Side-chain replacements in a minibinder directed at a metallo-hydrolase

The target is a metallo-hydrolase of the metallo-β-lactamase fold from Bacillota. Its site combines an exposed strand edge with neighbouring helices and loops. All structures and binding outcomes described here come from prediction rather than measurement.

Target sequence: MGLTKLTDNICFLPHEPERDRPMLAYVQGEKYSLAIDAGYSASHVKDFYEALIANNFGEPDFTVITHWHYDHTFGLHAVKGVSIAHKKTNLFLKEQQDKARDKTYIDLLKKDDIHFAKEYAQRNELNIVMSDLEFVGDITLNSIGHLDSTAEQN

Starting binder, 66 residues: MILDLLIKGEEDEYYVDFNPPGDYDVPYTRVIITEDSILSIDGKRSFSDFTEEELKKIKLIYKLLS

Computed backbone of the complex, before any changes:
Amino acid sequence: MGLTKLTDNICFLPHEPERDRPMLAYVQGEKYSLAIDAGYSASHVKDFYEALIANNFGEPDFTVITHWHYDHTFGLHAVKGVSIAHKKTNLFLKEQQDKARDKTYIDLLKKDDIHFAKEYAQRNELNIVMSDLEFVGDITLNSIGHLDSTAEQN
Amino acid sequence: MILDLLIKGEEDEYYVDFNPPGDYDVPYTRVIITEDSILSIDGKRSFSDFTEEELKKIKLIYKLLS
Repeated sequence: MGLTKLTDNICFLPHEPERDRPMLAYVQGEKYSLAIDAGYSASHVKDFYEALIANNFGEPDFTVITHWHYDHTFGLHAVKGVSIAHKKTNLFLKEQQDKARDKTYIDLLKKDDIHFAKEYAQRNELNIVMSDLEFVGDITLNSIGHLDSTAEQN
Repeated sequence: MILDLLIKGEEDEYYVDFNPPGDYDVPYTRVIITEDSILSIDGKRSFSDFTEEELKKIKLIYKLLS
């Protein structure tokens, strides 16, 4: 699976509809790099990072979670740098972490979602964690403005 | 670990709650982060109290906020 480049500094790993994997986006700014969402699993994150490296991008400095659904969040334990999510997202993830201590809950997830069952059938360990950095209000990320300046440094 | 952004101080100071990993029942440690320093509100923690991985993440957070 390869990256799709929107610009020299903005790319994404495409949606995989047959696996119900959402896209994972990446923005290379002047000061730092930013990934958007942590994906479905450690395997999803690994595929993303390998595609980034193959295209001469670095590992993300930050990963911002935009949504609470597990196909955007259960890769959190595998991301590098600092992960960022809203308090509401982390409260949901904490609830899921607690529920997943009971193996019958994990079996229920696999029964209810065949794509989840396939994603977690083999090489992915389910390890539900919250983000490193949490916010409660609005935040502004200025990475887009810095992208143009980074391109001019060389 | 869960770090809550609470307060932007004057200039280049940021107040961040430092909550060790695991549980919402764990007490917060609030720290002051500047370019060159990490100090708890009570002054009991310094750079030597954090692991290299924690310091790397804290420096990234300062870079994000500044």

The binder's first strand pairs with target Asp132 and Glu134, its helix lies across target Val82, Phe62 and Tyr32, and its Tyr24 rests on target Leu91 and Lys94. Each mutant is made from the incumbent, the best design so far, and compared with it.

The first mutant changes leucine 3 to isoleucine and lysine 63 to glutamate, and its predicted affinity is lower. Leu3 pairs with the target strand and Lys63 hydrogen-bonds to the backbone of target Lys31, a bond glutamate cannot donate. The mutant cannot be placed reliably, so its contacts are unknown.

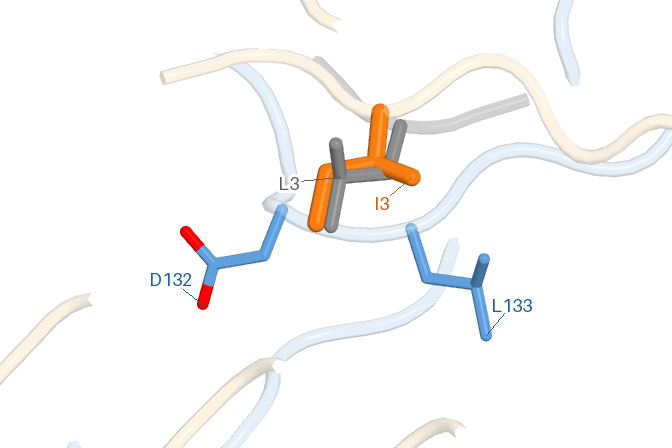
Leucine 3 to isoleucine beside target Asp132 and Leu133, with the old side chain gray, the new orange and target residues blue. Only one of the repeated predictions is pictured each time, with dashes for its possible hydrogen bonds; the discussion ignores those that don't recur across predictions.

Leucine 3 to isoleucine with aspartate 12 to asparagine seems not to matter for predicted binding. Ile3 keeps the backbone bonds and the packing against target Leu133, while position 12 makes no lasting contact. This tolerance suggests that Glu63 caused the previous loss.

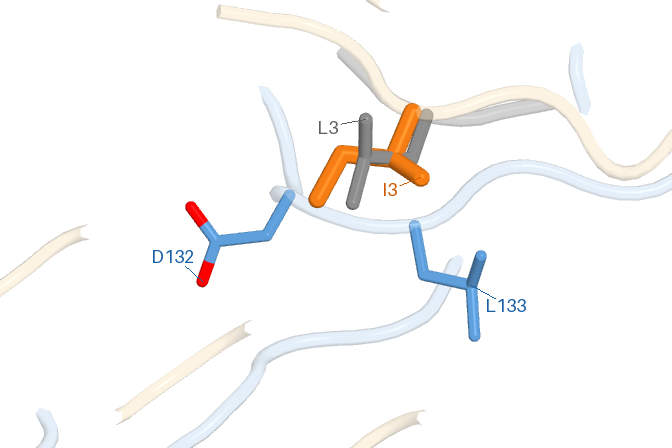
Leucine 3 to isoleucine beside target Asp132 and Leu133.

Calculations indicate that glutamate 13 to glutamine with serine 66 to asparagine is neutral toward complex formation. Gln13 stays off the interface. Asn66 gains a backbone hydrogen bond to target Lys31, but binder Gly22 loses one to target Lys94.

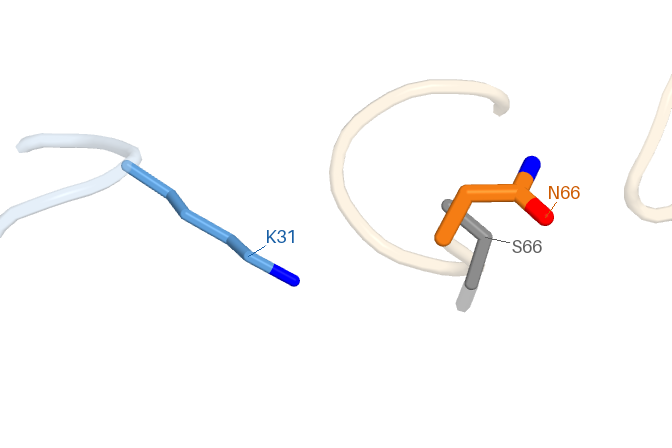
Serine 66 to asparagine beside target Lys31.

For lysine 63 to isoleucine with leucine 64 to isoleucine, the computed outcome is negative, and the binding geometry becomes uncertain. Leu64 lay against target Tyr32 and Phe62. Two β-branched residues may suit this helix poorly.

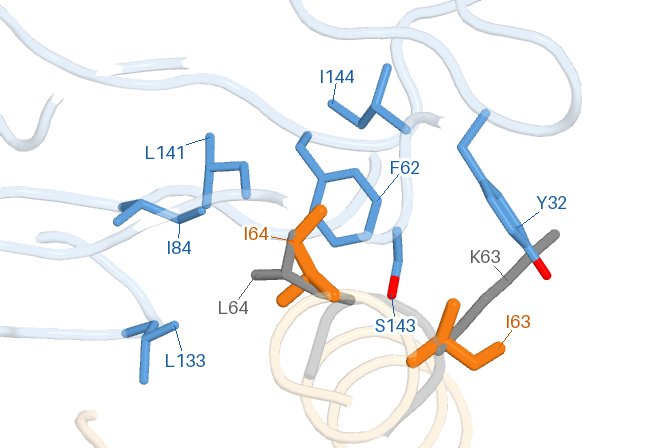
Isoleucines at 63 and 64 near target Tyr32, Phe62 and Ile84.

Leucine 3 to methionine with leucine 64 to valine gives lower predicted affinity, again without a dependable placement. Valine may fall short of the target's aromatic rings, although the flexible methionine could equally be responsible.

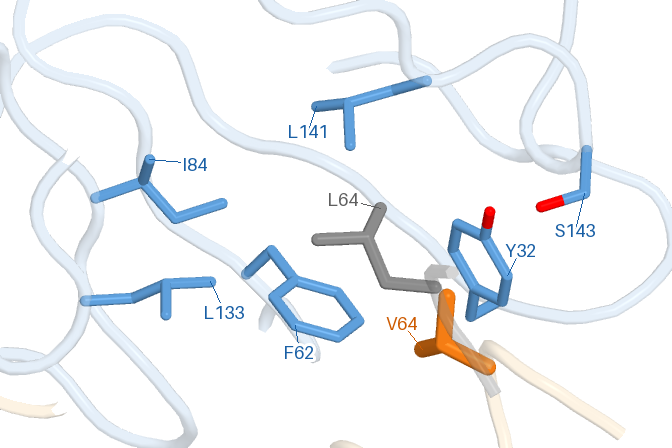
Leucine 64 to valine near target Tyr32, Phe62 and Leu133.

Leucine 3 to histidine with aspartate 23 to tryptophan seems to hurt modelled binding. Asp23 only grazed target Lys94, whereas Leu3 packed against target Leu133, plausibly a poor neighbour for polar histidine. No trustworthy complex emerges to test this.

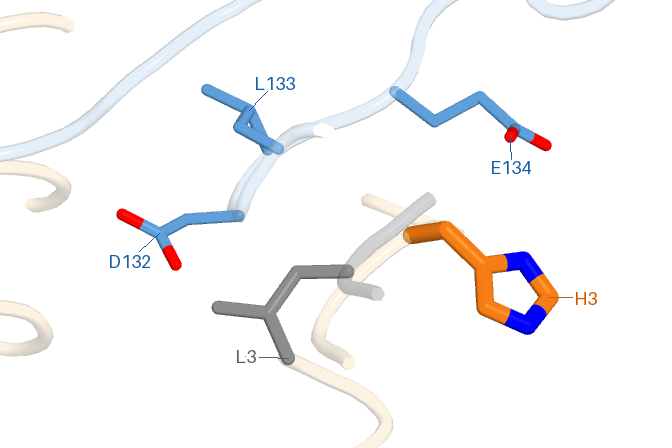
Leucine 3 to histidine near target Asp132, Leu133 and Glu134.

Isoleucine 2 to leucine with glycine 22 to histidine is calculated to leave complex formation about the same. Leu2 keeps target Glu134 but releases Met130, and His22 loses the bond to target Lys94. Both lost contacts appear dispensable.

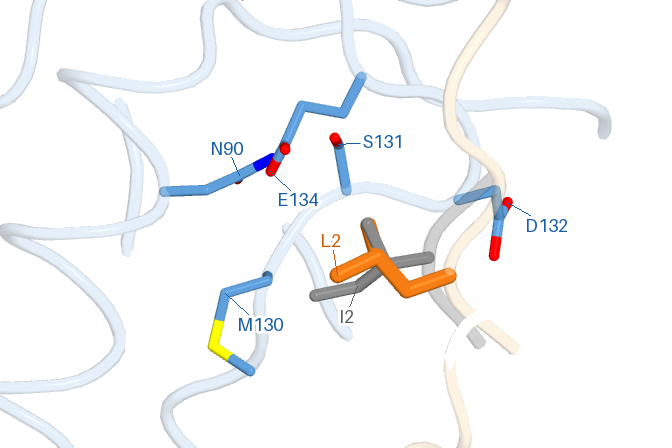
Isoleucine 2 to leucine near target Met130 and Glu134.

With leucine 3 to isoleucine and lysine 59 to arginine, the computed outcome is positive. Ile3 reproduces leucine's contacts, and neither residue at 59 steadily engages the target, so contacts do not explain the gain. Both replacements pass into the new incumbent.

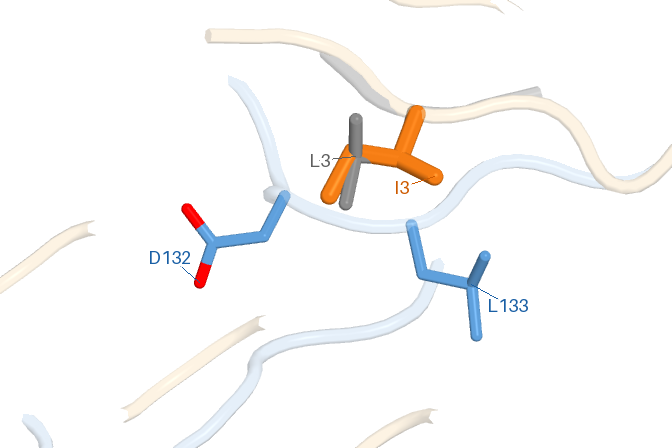
Leucine 3 to isoleucine beside target Asp132 and Leu133.

Proline 20 to methionine with aspartate 25 to isoleucine has lower predicted affinity. Faint contacts with target Glu134 and Lys94 disappear, as does the hydrogen bond from binder Tyr24 to target Glu134. The original loop residues may help position that tyrosine.

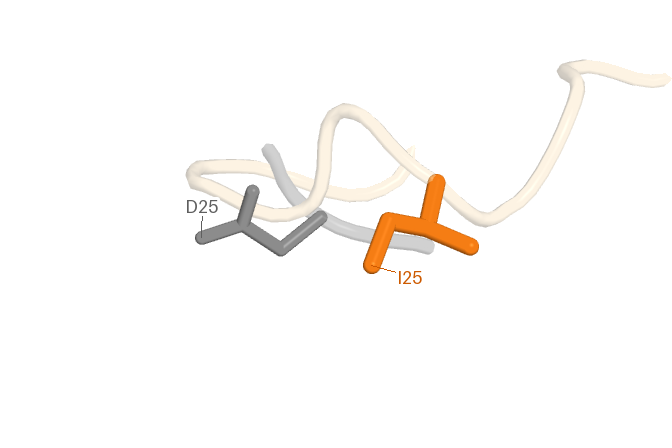
Aspartate 25 to isoleucine, with the old binder laid onto the new pose and no target residue near enough to draw.

Leucine 60 to phenylalanine with leucine 64 to histidine seems to hurt predicted binding severely. Leu60 fitted against target Asp61, Phe62, Gly81 and Val82, with Leu64 one helical turn along. Rigid rings may fit this surface badly, but the mutant's position is unresolved.

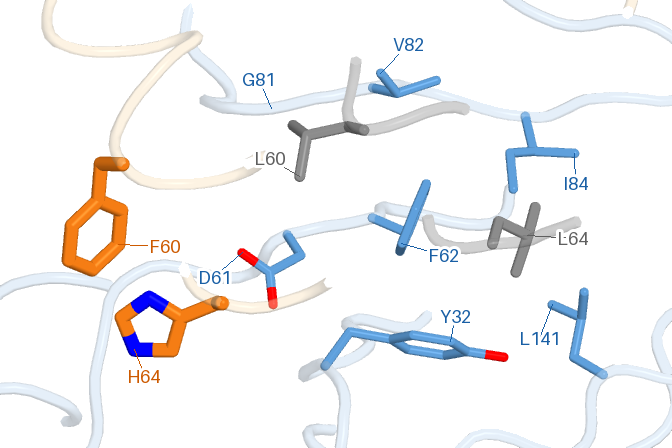
Phe60 and His64, laid onto the earlier pose, near target Tyr32, Phe62 and Val82.

Calculations indicate that aspartate 4 to glutamate with valine 31 to alanine strongly favors complex formation. Glu4 remains near the like charge of target Glu134, but its extra methylene permits a salt bridge to target Lys87. The binder shifts, its Leu5 reaching target Phe135 and its Tyr24 bonding to target Asn90. Binder Ala31 makes no steady contact but may assist the shift, so credit cannot be divided. This mutant becomes the incumbent.

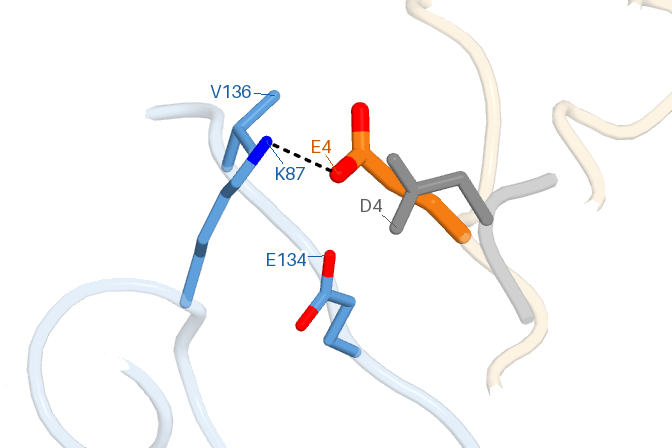
Aspartate 4 to glutamate near target Lys87, Glu134 and Val136.

For isoleucine 3 to valine with glutamate 4 to alanine, the computed outcome is strongly negative. The salt bridge vanishes and the strand slips by one residue: Ala4 takes over the backbone bonds of position 3, and binder Leu6 that of Leu5. Both 3 and 5 lose target Leu133, suggesting that side chains set the register.

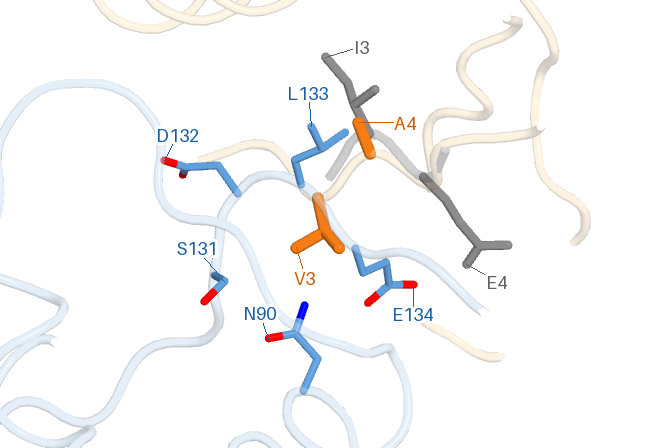
Val3 and Ala4 near target Asp132, Leu133 and Glu134, with the old binder laid onto the new pose.

Glycine 22 to alanine with lysine 63 to glutamate yields lower predicted affinity. Position 22 remains marginal, and Glu63 forms a salt bridge with target Lys31 while staying against Tyr32. However, binder Leu5 loses target Leu133 and Phe135, and binder Tyr24 its bond to target Asn90, which may outweigh the new bridge.

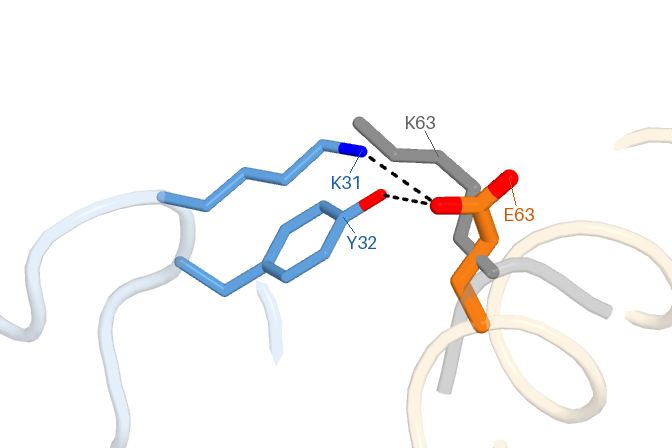
Lysine 63 to glutamate beside target Lys31 and Tyr32.

Isoleucine 2 to valine with leucine 65 to glutamate seems to hurt modelled binding greatly. Val2 still touches target Glu134, and position 65 stays clear of the target. Binder Leu5 and Lys63 lose packing with target Phe135 and Tyr32 respectively, but contacts hardly explain so large a decline.

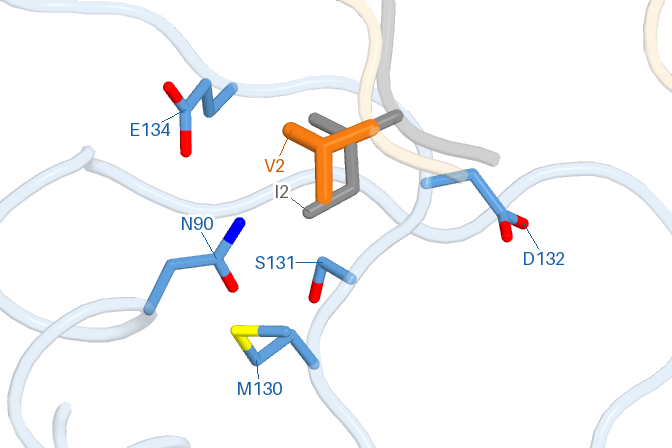
Isoleucine 2 to valine near target Met130 and Glu134.

Lysine 8 to tyrosine with lysine 63 to serine is calculated to disfavor complex formation. Position 8 makes no lasting contact, and Ser63 still bonds to and touches target Tyr32. The binder moves, however, and its Leu5 again leaves target Leu133 and Phe135, a plausible cause.

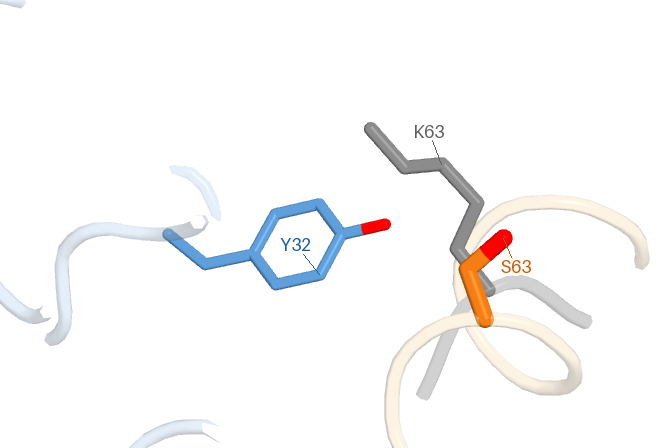
Lysine 63 to serine beside target Tyr32.

With tyrosine 24 to serine and isoleucine 61 to phenylalanine, the computed outcome is strongly negative, and no reliable arrangement is found. Tyr24 spanned target Lys87, Asn90, Leu91, Lys94 and Met130 and bonded to Asn90 and Glu134, a reach serine lacks. Phe61 may also crowd target Val82 and Leu133, where isoleucine fitted.

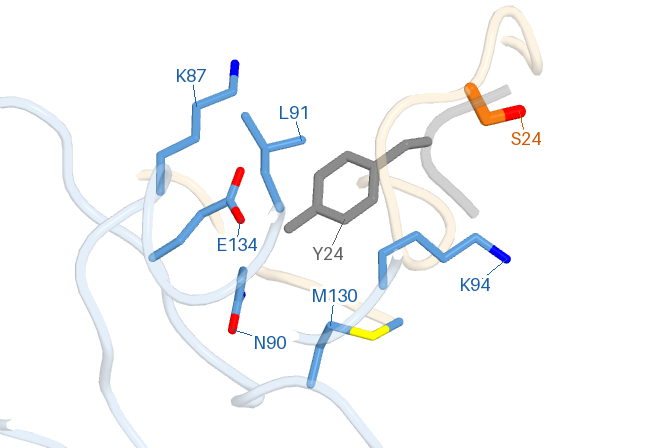
Tyrosine 24 to serine among target Lys87, Asn90, Leu91, Lys94, Met130 and Glu134.

Isoleucine 2 to valine with leucine 5 to methionine gives much lower predicted affinity. Met5 keeps its backbone bond but exchanges target Leu133 and Phe135 for Leu147, while binder Tyr24 loses target Asn90 and Met130. Val2 still touches target Glu134, yet it appears in two steep declines and may share responsibility.

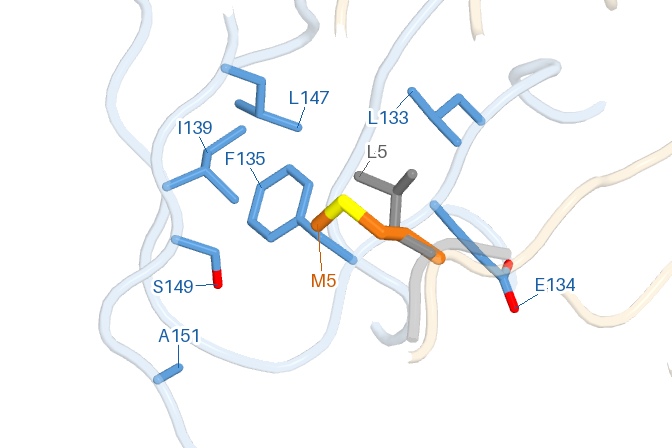
Leucine 5 to methionine near target Leu133, Phe135 and Leu147.

Glutamate 13 to arginine with lysine 57 to tryptophan seems very damaging to predicted binding, and the binder's placement is doubtful. Glu13 lay off the interface, whereas Lys57 packed against target Val82 and formed a salt bridge with Asp132. Bulky, uncharged tryptophan cannot keep that bridge, making it the likelier cause.

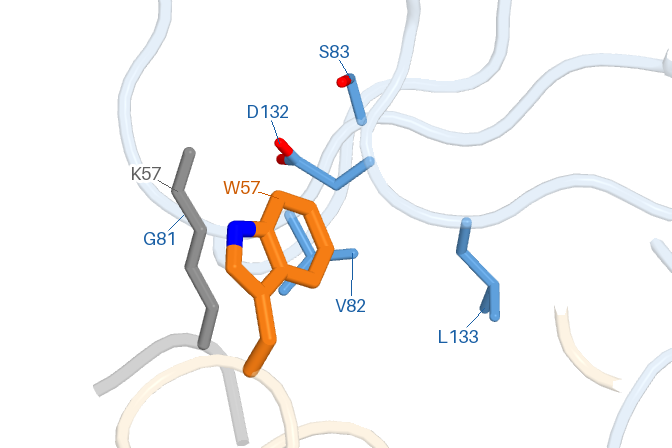
Lysine 57 to tryptophan, laid onto the earlier pose, near target Val82 and Asp132.

The best design overall carries Ile3, Glu4, Ala31 and Arg59. It is predicted to bind far better than the start, with a confidently modelled interface.

Final binder: MIIELLIKGEEDEYYVDFNPPGDYDVPYTRAIITEDSILSIDGKRSFSDFTEEELKKIRLIYKLLS

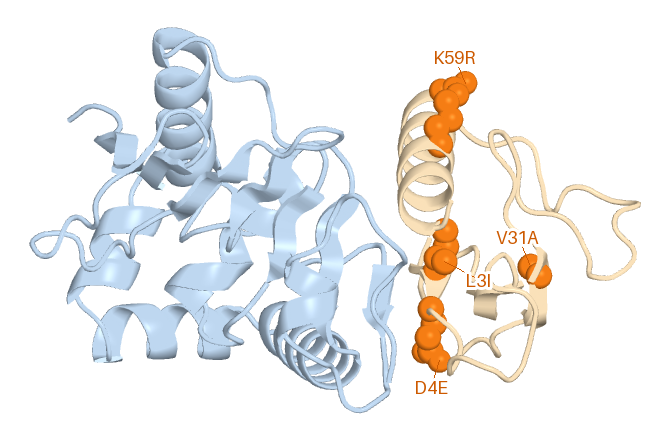
The final complex, with the target pale blue, the binder pale orange and side chains differing from the start as orange spheres.

The predictions favor a binder strand paired in register with target Asp132 and Glu134. It carries isoleucine or leucine at 3 against target Leu133, glutamate at 4 reaching target Lys87, and leucine at 5 against target Leu133 and Phe135. Tyrosine at binder position 24 covers the target helix and bonds to Asn90 and Glu134. On the binder helix, they favor lysine at 57 for target Asp132, aliphatic residues at 60, 61 and 64 over target Val82 and Phe62, and lysine at 63 beside target Tyr32.

They argue against rings at 57, 60, 61 or 64, shorter side chains at 2, 4 or 24, β-branching at 64, and new polar contacts gained at the expense of Leu5's packing. Because every mutant carries two replacements, these preferences for individual positions remain inferences.